# Mutating a nanobody against a Sphingobium DUF4440 protein

The target is a DUF4440 domain-containing protein from Sphingobium.

Target sequence: MMQDLETMLEQRGGERRAALIAQDRHALEDLLADDLIHVHASGAVQNKGEFLTYALEVMRFVDIAQHEAAVRPAGDNGAIVSGAVTTSLMRRATGEQLTSRTFATQVWRRESGGLWRQVAYHATRLP

Starting nanobody, numbered sequentially along its chain: QVQLVESGGGLVQSGDSLRLSCTASGRDVDWGIMGWYRQAPGKRRELVADISKDGSTKYADSVKGRFTISRDNTKDTVYLQMNSLKPEDTAVYYCNAFLDRKLRDYWGKGTQVTVSS

The two are predicted to dock like this:
Amino acid sequence: MMQDLETMLEQRGGERRAALIAQDRHALEDLLADDLIHVHASGAVQNKGEFLTYALEVMRFVDIAQHEAAVRPAGDNGAIVSGAVTTSLMRRATGEQLTSRTFATQVWRRESGGLWRQVAYHATRLP
Amino acid sequence: QVQLVESGGGLVQSGDSLRLSCTASGRDVDWGIMGWYRQAPGKRRELVADISKDGSTKYADSVKGRFTISRDNTKDTVYLQMNSLKPEDTAVYYCNAFLDRKLRDYWGKGTQVTVSS
């Protein structure tokens, strides 16, 4: 059964959010491209390894809400997903709880074997 | 390499004061929030006070009015002035700093504060 691009990327985005909350390294390894660039609302820039360390060892993702994601194709093997994201986090080292409201632009790429992986995530802070 | 070094702990009597210092070192660092945590034997580590880059502070209820946190960004140093010390303040005091550019916590090795009655 074929899914359209929007349904596919909504599903992959949901899997990414669930994997972050569940701390599922294997799922995250499969969802993220090896050349990932992740830009946080703070301006910090991370590659895949650094982001996995952040997500699995530095922060605990408590909840992630994607609001009204827009999905746009970017050629046959590319897609852009954009929308507001509310993230509830806890610093593992101190127990400090944080809430982040951002507008995020994501780039997904269809790779060999037909699997879509995230190649970029870029967040800006919302008031 | 990033390091946090605490100093100023010791043995004092109830009612005394102590001043703790924590100096952060490292090349090309821009420290975010810095703070003091403490852990008494058999207890969980707890926040004592923290201070953001802009000087905003937060204190544990048990130390409000007695302790004052401050920072000197030119020396990358955070201070904890502890007045009117009580035996309940006895703990190992740890410096913590979060480095926004690395999105990581750093901890000092701790300094002992012992308050005898």
């Amino acid at each position: 059964m074929m899914q359209d691009l929007e349904t596919m990327l909504e599903q992959r985005g949901g899997e990414r959010r669930a994997a972050l909350i569940a701390q599922d390294r294997h799922a995250l390894e499969d969802l993220l491209a090896d050349d990932l660039i992740h830009v946080h609302a703070s301006g910090a820039v991370q590659n895949k390894g650094e982001f996995l360390t952040y997500a699995l060892e530095v922060m605990r993702f408590v909840d992630i809400a994607q609001h009204e994601a827009a999905v746009r194709p970017a050629g046959d093997n590319g897609a852009i997903v954009s929308g507001a994201v509310t993230t509830s986090l806890m610093r593992r080292a101190t127990g400090e709880q944080l809430t982040s409201r951002t507008f995020a632009t994501q780039v997904w790429r269809r790779e060999s074997g037909g699997l879509w992986r995230q190649v970029a995530y870029h967040a800006t802070r919302l008031p | 390499q990033v390091q946090l070094v605490e100093s100023g702990g010791g043995l004092v009597q109830s009612g005394d004061s102590l001043r703790l210092s924590c100096t952060a070192s490292g090349r090309d660092v821009d420290w975010g929030i810095m703070g003091w945590y403490r852990q008494a034997p058999g207890k969980r580590r707890e926040l004592v006070a923290d201070i953001s880059k802009d000087g905003s502070t937060k204190y544990a209820d048990s130390v409000k009015g007695r302790f004052t946190i401050s920072r000197d960004n030119t020396k990358d140093t955070v201070y904890l002035q502890m007045n009117s010390l009580k035996p309940e303040d006895t703990a190992v005091y740890y410096c913590n700093a979060f480095l926004d550019r690395k999105l990581r916590d750093y901890w000092g090795k701790g300094t002992q504060v012992t308050v005898s009655s």

The structures and outcomes described here all come from computation, and none has been checked by experiment.

## Round 1: p.Ile33Lys

Problem: What happens when the nanobody's Ile33, in CDR1, becomes lysine?

Solution: The mutation is predicted to improve binding. Isoleucine only grazes target Arg91, whereas lysine lies against target Glu96 and forms a salt bridge with it. Its length and positive charge probably both help. This variant becomes the template, the best design so far, on which further mutations are made.

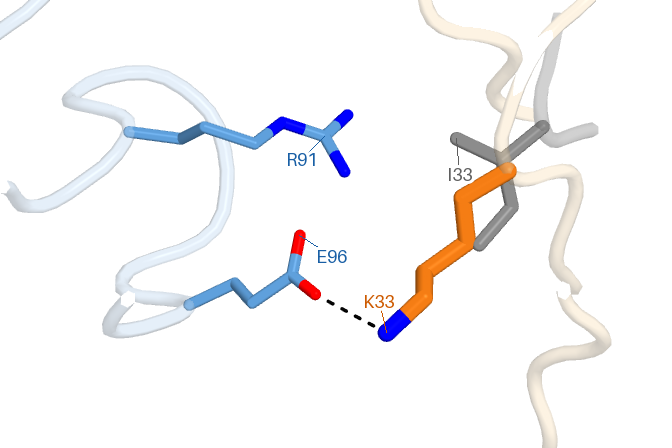
Nanobody p.Ile33Lys, with the old side chain gray, the new one orange, and target Arg91 and Glu96 blue. Each close-up shows one of several predicted models, with close polar atoms joined by dashes; a bond that most other predictions lack is treated as absent in the text.

## Round 2: p.Asp105Leu

Problem: How does the nanobody fare with leucine in place of Asp105 in CDR3?

Solution: It ranks far worse, so the template stays. Asp105 forms a salt bridge with target Arg91 and rests against target Ala93. The variant cannot be placed reliably on the target, plausibly because leucine, though similar in size, offers the arginine no charged partner.

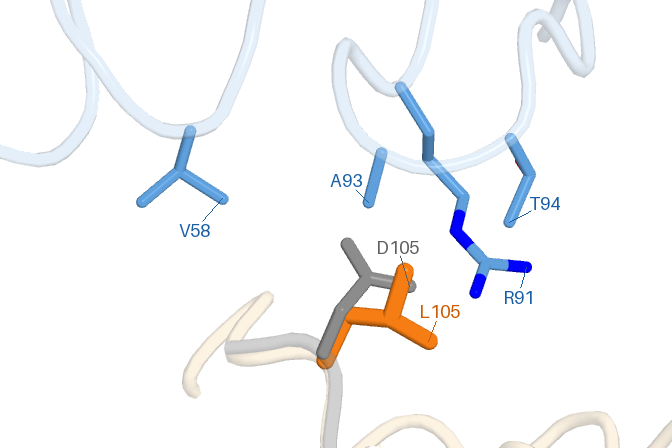
p.Asp105Leu overlaid on the template's pose, with target Val58, Arg91, Ala93 and Thr94.

## Round 3: p.Asn96Gly, p.Asp100Gly, p.Arg101Asn

Problem: What follows from putting two glycines and an asparagine into CDR3?

Solution: The result is a far poorer predicted binder and is dropped. In the template, Asn96 hydrogen-bonds to target Arg91, Asp100 brushes target Ser42 and Ala44, and Arg101 skims that same alanine. The variant has no dependable binding mode. A lost hydrogen bond or a floppier loop could be responsible, but the mutations cannot be judged separately.

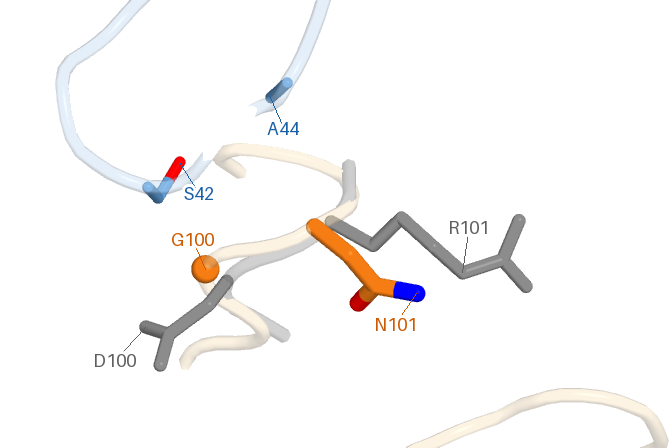
p.Asp100Gly and p.Arg101Asn beside target Ser42 and Ala44.

## Round 4: p.Lys33Val

Problem: How does valine compare with lysine at CDR1 position 33?

Solution: The modelled interaction gets weaker, and Lys33 is retained. Short, uncharged valine makes only glancing contact with target Arg91 and Glu96, and the salt bridge disappears. Both valine and isoleucine trail lysine, which suggests that the charge pair is what counts.

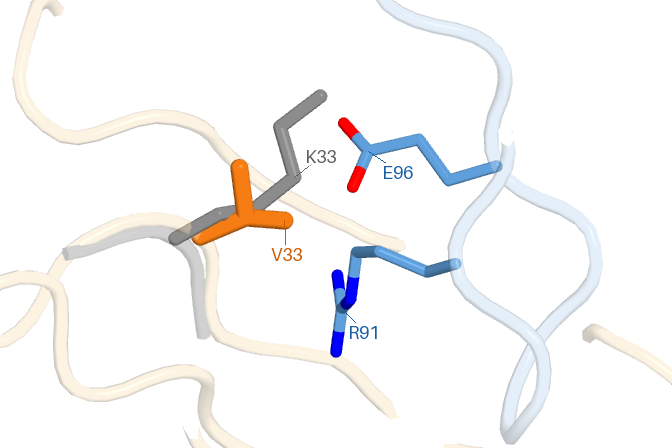
p.Lys33Val with target Arg91 and Glu96.

## Round 5: p.Lys58Asn

Problem: What should we expect when Lys58, in CDR2, becomes a neutral asparagine?

Solution: Predicted binding is essentially unchanged. Neither side chain keeps in contact with the target, which likely explains the indifference. The template keeps Lys58.

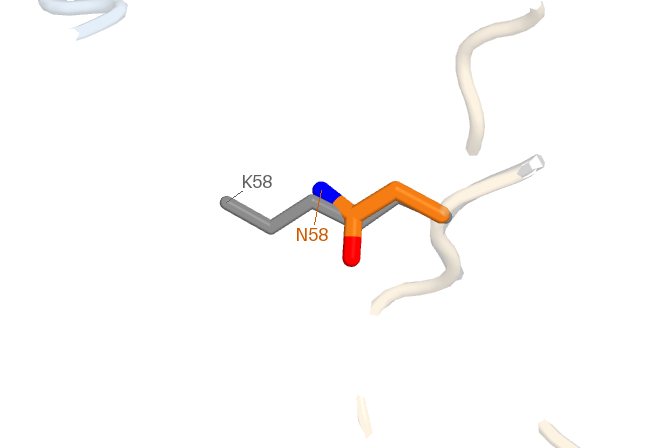
p.Lys58Asn, with no target residue near enough to draw.

## Round 6: p.Asp100Tyr, p.Arg101Lys, p.Leu103Phe

Problem: Suppose CDR3 gains two aromatic rings and trades arginine for lysine. Where does it rank?

Solution: It ranks far worse and is set aside. The template's Leu103 nestles against target His40, Ala44 and Tyr54, while Asp100 and Arg101 hardly reach the target. A ring might fit poorly where leucine sits, but with three mutations and no trustworthy placement, that is conjecture.

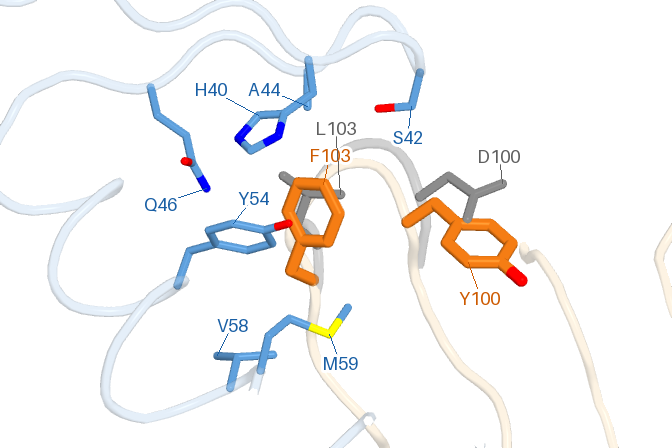
p.Leu103Phe and p.Asp100Tyr near target residues including His40, Ser42, Ala44 and Tyr54.

## Round 7: p.Asn96His, p.Asp100Tyr, p.Arg101Lys

Problem: What if the same mutations at CDR3 positions 100 and 101 come with histidine at 96?

Solution: This combination also underperforms heavily in silico, and the template stands. No convincing complex emerges. The larger histidine may disrupt the hydrogen bond from Asn96 to target Arg91, although the two mutations shared with round 6 could account for both results.

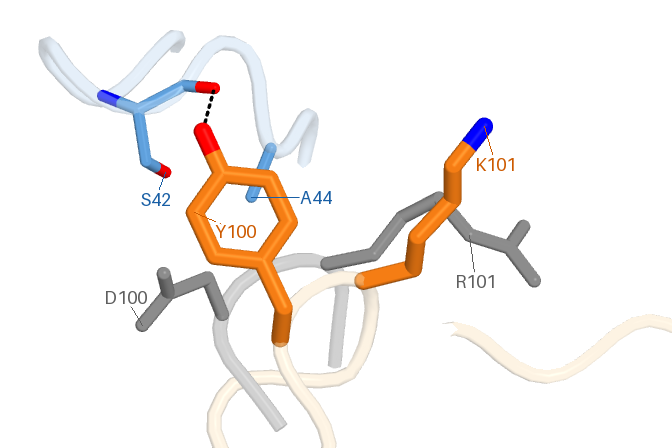
p.Asp100Tyr and p.Arg101Lys with target Ser42 and Ala44.

## Round 8: p.Lys53Ile, p.Leu99Asp, p.Asp100Glu

Problem: What comes of isoleucine at 53 in CDR2, together with aspartate at 99 and glutamate at 100 in CDR3?

Solution: This is a far better predicted binder, and all three mutations enter the template. The contacts do not explain why. Positions 53 and 99 have no lasting target contact before or after, and Glu100 brushes target Ser42 and Ala44 just as aspartate did. A shift in loop shape or overall charge is possible, but no single mutation can be credited.

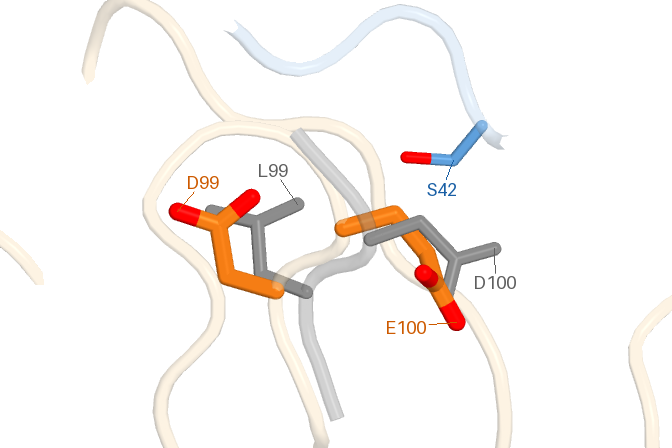
p.Asp100Glu and p.Leu99Asp with target Ser42.

## Round 9: p.Asp28Asn, p.Lys33Ile, p.Lys102Ile

Problem: How does the new template respond to neutral residues at 28 and 33 in CDR1 and 102 in CDR3?

Solution: The modelled interaction gets much weaker, so none is kept. Position 28 stays clear of the target, and position 102 still only skims target Gln46. The evident loss is the salt bridge from Lys33 to target Glu96, which fits rounds 1 and 4, though the other mutations may contribute.

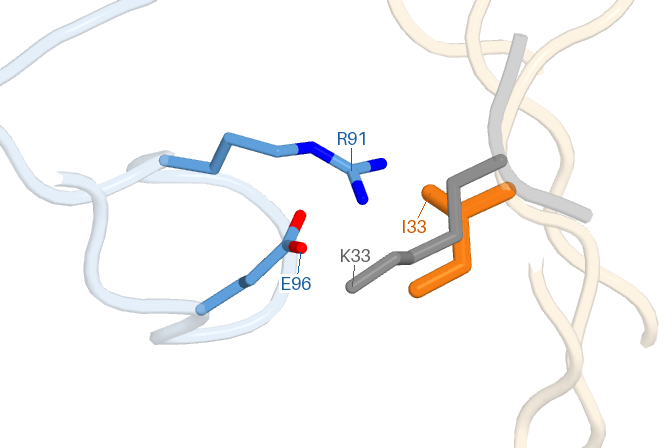
p.Lys33Ile beside target Arg91 and Glu96.

## Round 10: p.Leu103Tyr

Problem: What does tyrosine, with its ring and hydroxyl, do at CDR3 position 103?

Solution: It is predicted to impair binding severely, and leucine stays. Leu103 sits against target His40, Ala44, Gln46 and Tyr54. Tyrosine gives up Gln46, keeps the others, and reaches target Ser42 with a hydrogen bond. That new bond apparently cannot make up for the altered fit.

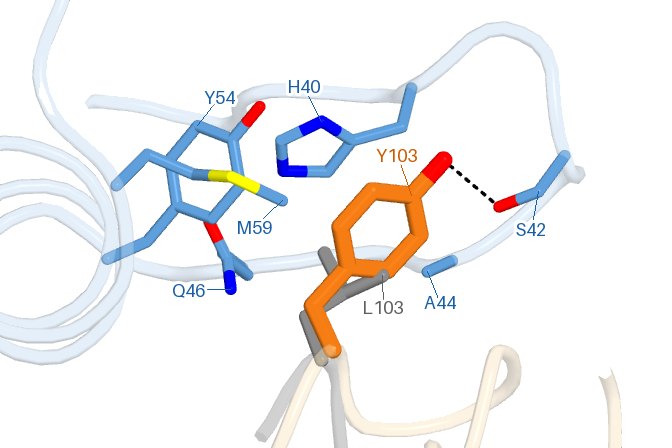
p.Leu103Tyr among target His40, Ser42, Ala44, Gln46, Tyr54 and Met59.

## Round 11: p.Leu103Phe

Problem: And what about phenylalanine, the same ring without the hydroxyl?

Solution: It too ranks far worse than the template and is discarded. Phe103 meets target His40, Ala44 and Tyr54 but loses Gln46. The hydroxyl is therefore unlikely to be tyrosine's main problem: a flat ring seems to suit this patch less well than branched leucine.

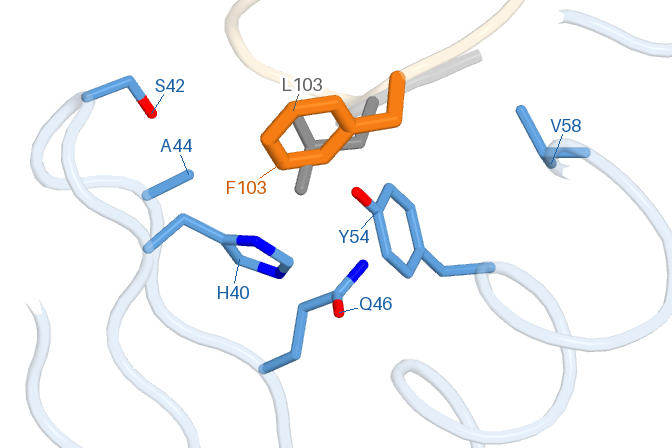
p.Leu103Phe among target His40, Ser42, Ala44, Gln46, Tyr54 and Val58.

## Round 12: p.Phe98Leu, p.Glu100Ile, p.Leu103Asp

Problem: How does CDR3 perform with leucine at 98, isoleucine at 100 and aspartate at 103?

Solution: It underperforms in silico by a wide margin, leaving the template unchanged. In the template, Phe98 leans on target Met59 and Arg91, Glu100 is peripheral, and Leu103 covers the patch around target Tyr54. The variant's position is uncertain. Burying a charge at 103 would probably be costly, but that effect is not isolated.

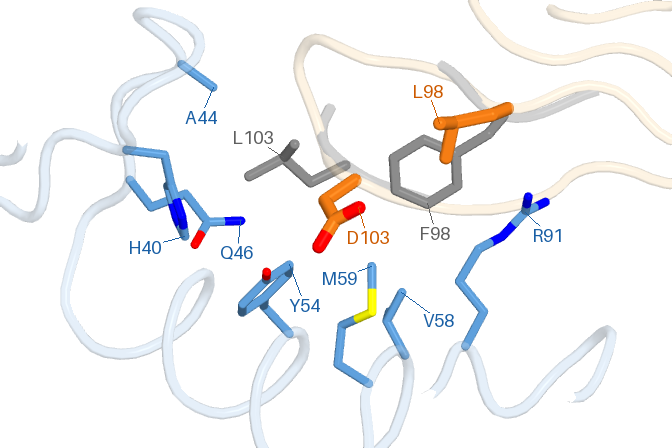
p.Leu103Asp and p.Phe98Leu overlaid on the template's pose, near target residues including His40, Tyr54, Met59 and Arg91.

## Round 13: p.Leu103Thr

Problem: Where does a small, polar threonine at 103 leave the nanobody?

Solution: It becomes a much poorer predicted binder, so Leu103 remains. Threonine hydrogen-bonds to target Gln46 and still touches target Tyr54, but no longer lies against His40 or Ala44. As with tyrosine, an added hydrogen bond appears to be worth less than leucine's nonpolar fit.

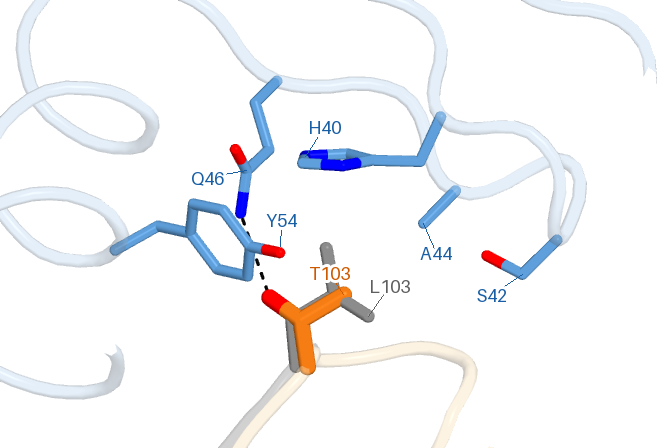
p.Leu103Thr with target His40, Ser42, Ala44, Gln46 and Tyr54.

## Round 14: p.Phe98Leu, p.Leu103Ile, p.Arg104Ala

Problem: What results from two hydrophobic swaps in CDR3, plus alanine at 104?

Solution: Together they are predicted to impair binding greatly and are not adopted. Leu98 keeps target Arg91 but loses Met59. Ile103 keeps target His40, Ala44 and Tyr54 but loses Gln46. Position 104 grazes target Val58 either way. Thinner packing is a reasonable explanation, though each mutation's share is unknown.

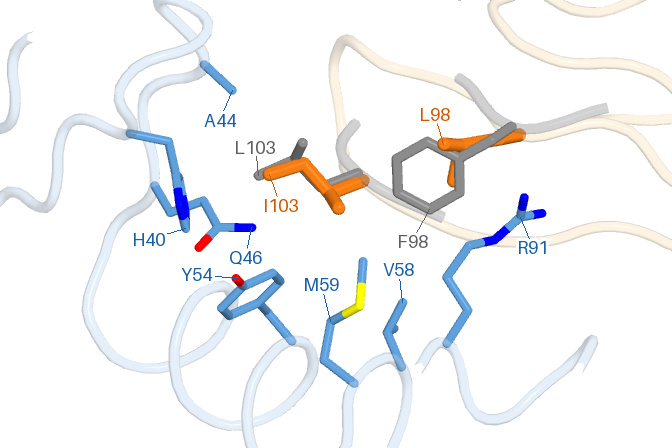
p.Leu103Ile and p.Phe98Leu near target residues including Gln46, Tyr54, Met59 and Arg91.

## Round 15: p.Phe98Tyr

Problem: What is the effect of adding a hydroxyl to the ring of Phe98 in CDR3?

Solution: The variant ranks about level with the template, which keeps phenylalanine. Either ring rests on target Met59 and Arg91, suggesting that the ring does the work and the hydroxyl is simply tolerated.

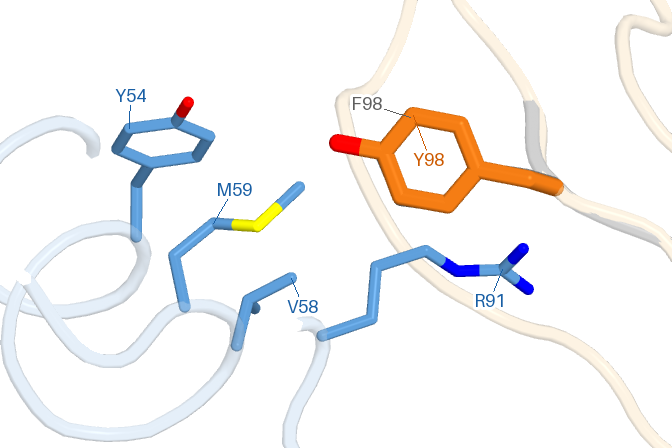
p.Phe98Tyr with target Tyr54, Val58, Met59 and Arg91.

## Round 16: p.Phe98Ser, p.Arg101Tyr, p.Asp105Tyr

Problem: What if CDR3 takes serine at 98 and tyrosines at 101 and 105?

Solution: The design ranks far worse and is not carried forward. It lacks both the Phe98 ring and the Asp105 charge that engage target Arg91, whereas Arg101 had only marginal contact with target Ala44. No reliable pose is found, so blaming those two losses remains an inference.

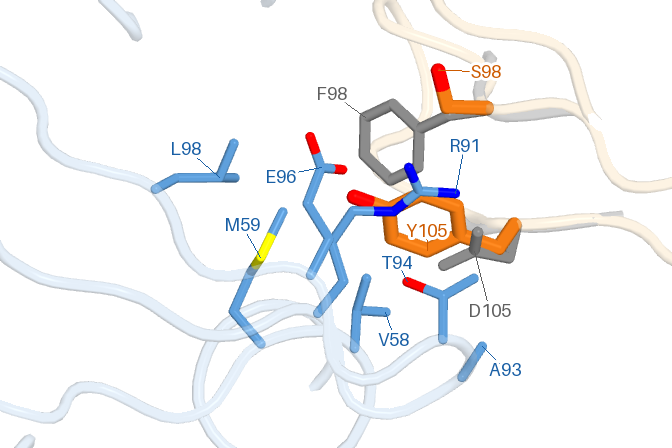
p.Asp105Tyr and p.Phe98Ser overlaid on the template's pose, near target residues including Met59, Arg91 and Ala93.

## Round 17: p.Asp105Ser

Problem: How does a small, polar serine serve at CDR3 position 105?

Solution: It gives a far poorer predicted binder, and Asp105 stays. The variant has no well-defined position on the target. Serine can hydrogen-bond but cannot form aspartate's salt bridge with target Arg91. Since leucine also fares badly here, the missing negative charge is the likeliest common cause.

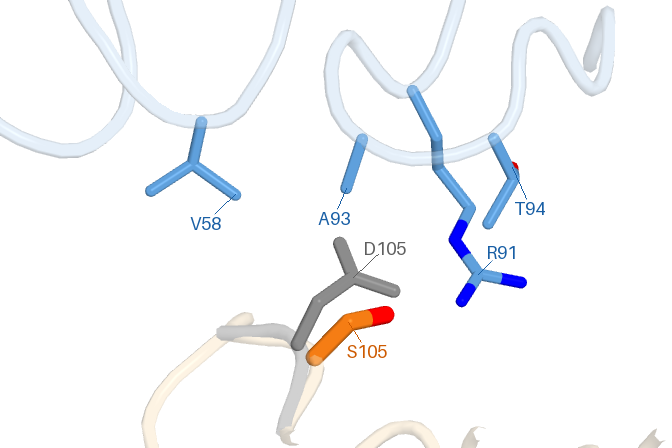
p.Asp105Ser overlaid on the template's pose, with target Val58, Arg91, Ala93 and Thr94.

## What this target wants from a binder

The best design is the template from round 8. It carries p.Ile33Lys, p.Lys53Ile, p.Leu99Asp and p.Asp100Glu and ranks far better than the start, with an interface predicted at moderate confidence.

Final sequence: QVQLVESGGGLVQSGDSLRLSCTASGRDVDWGKMGWYRQAPGKRRELVADISIDGSTKYADSVKGRFTISRDNTKDTVYLQMNSLKPEDTAVYYCNAFDERKLRDYWGKGTQVTVSS

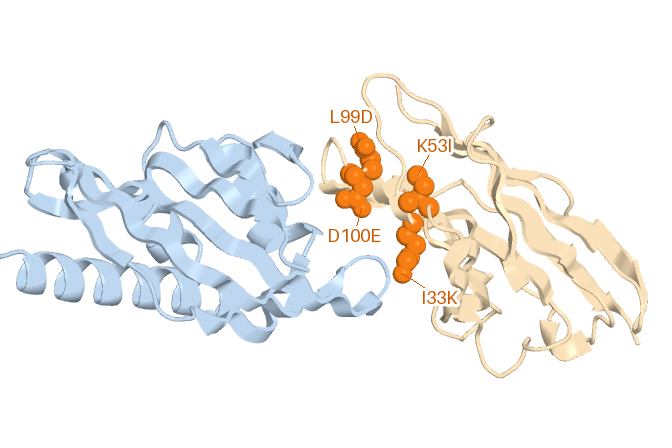
The final complex, with the target pale blue, the nanobody pale orange, and side chains that differ from the start as orange spheres.

The predictions favor a binder that surrounds target Arg91 with a negative charge at 105, a hydrogen-bonding asparagine at 96, and an aromatic ring at 98 that also reaches target Met59. Phenylalanine and tyrosine serve about equally there. The evidence is firmest for Asp105, since Asn96 and the ring are only ever removed alongside other mutations.

They also favor lysine at 33, paired with target Glu96, and leucine at 103, fitted against target His40, Ala44, Gln46 and Tyr54. In the framework, Tyr37 touches target Thr94 and Trp107 touches target Ala93 and Thr94, though neither is varied. The nanobody's Ile53, Asp99 and Glu100 are favored as a set, for reasons the contacts leave open.

The changes to avoid, according to the predictions, are neutralizing either salt bridge and replacing Leu103 with an aromatic or small polar residue, even one that gains a hydrogen bond.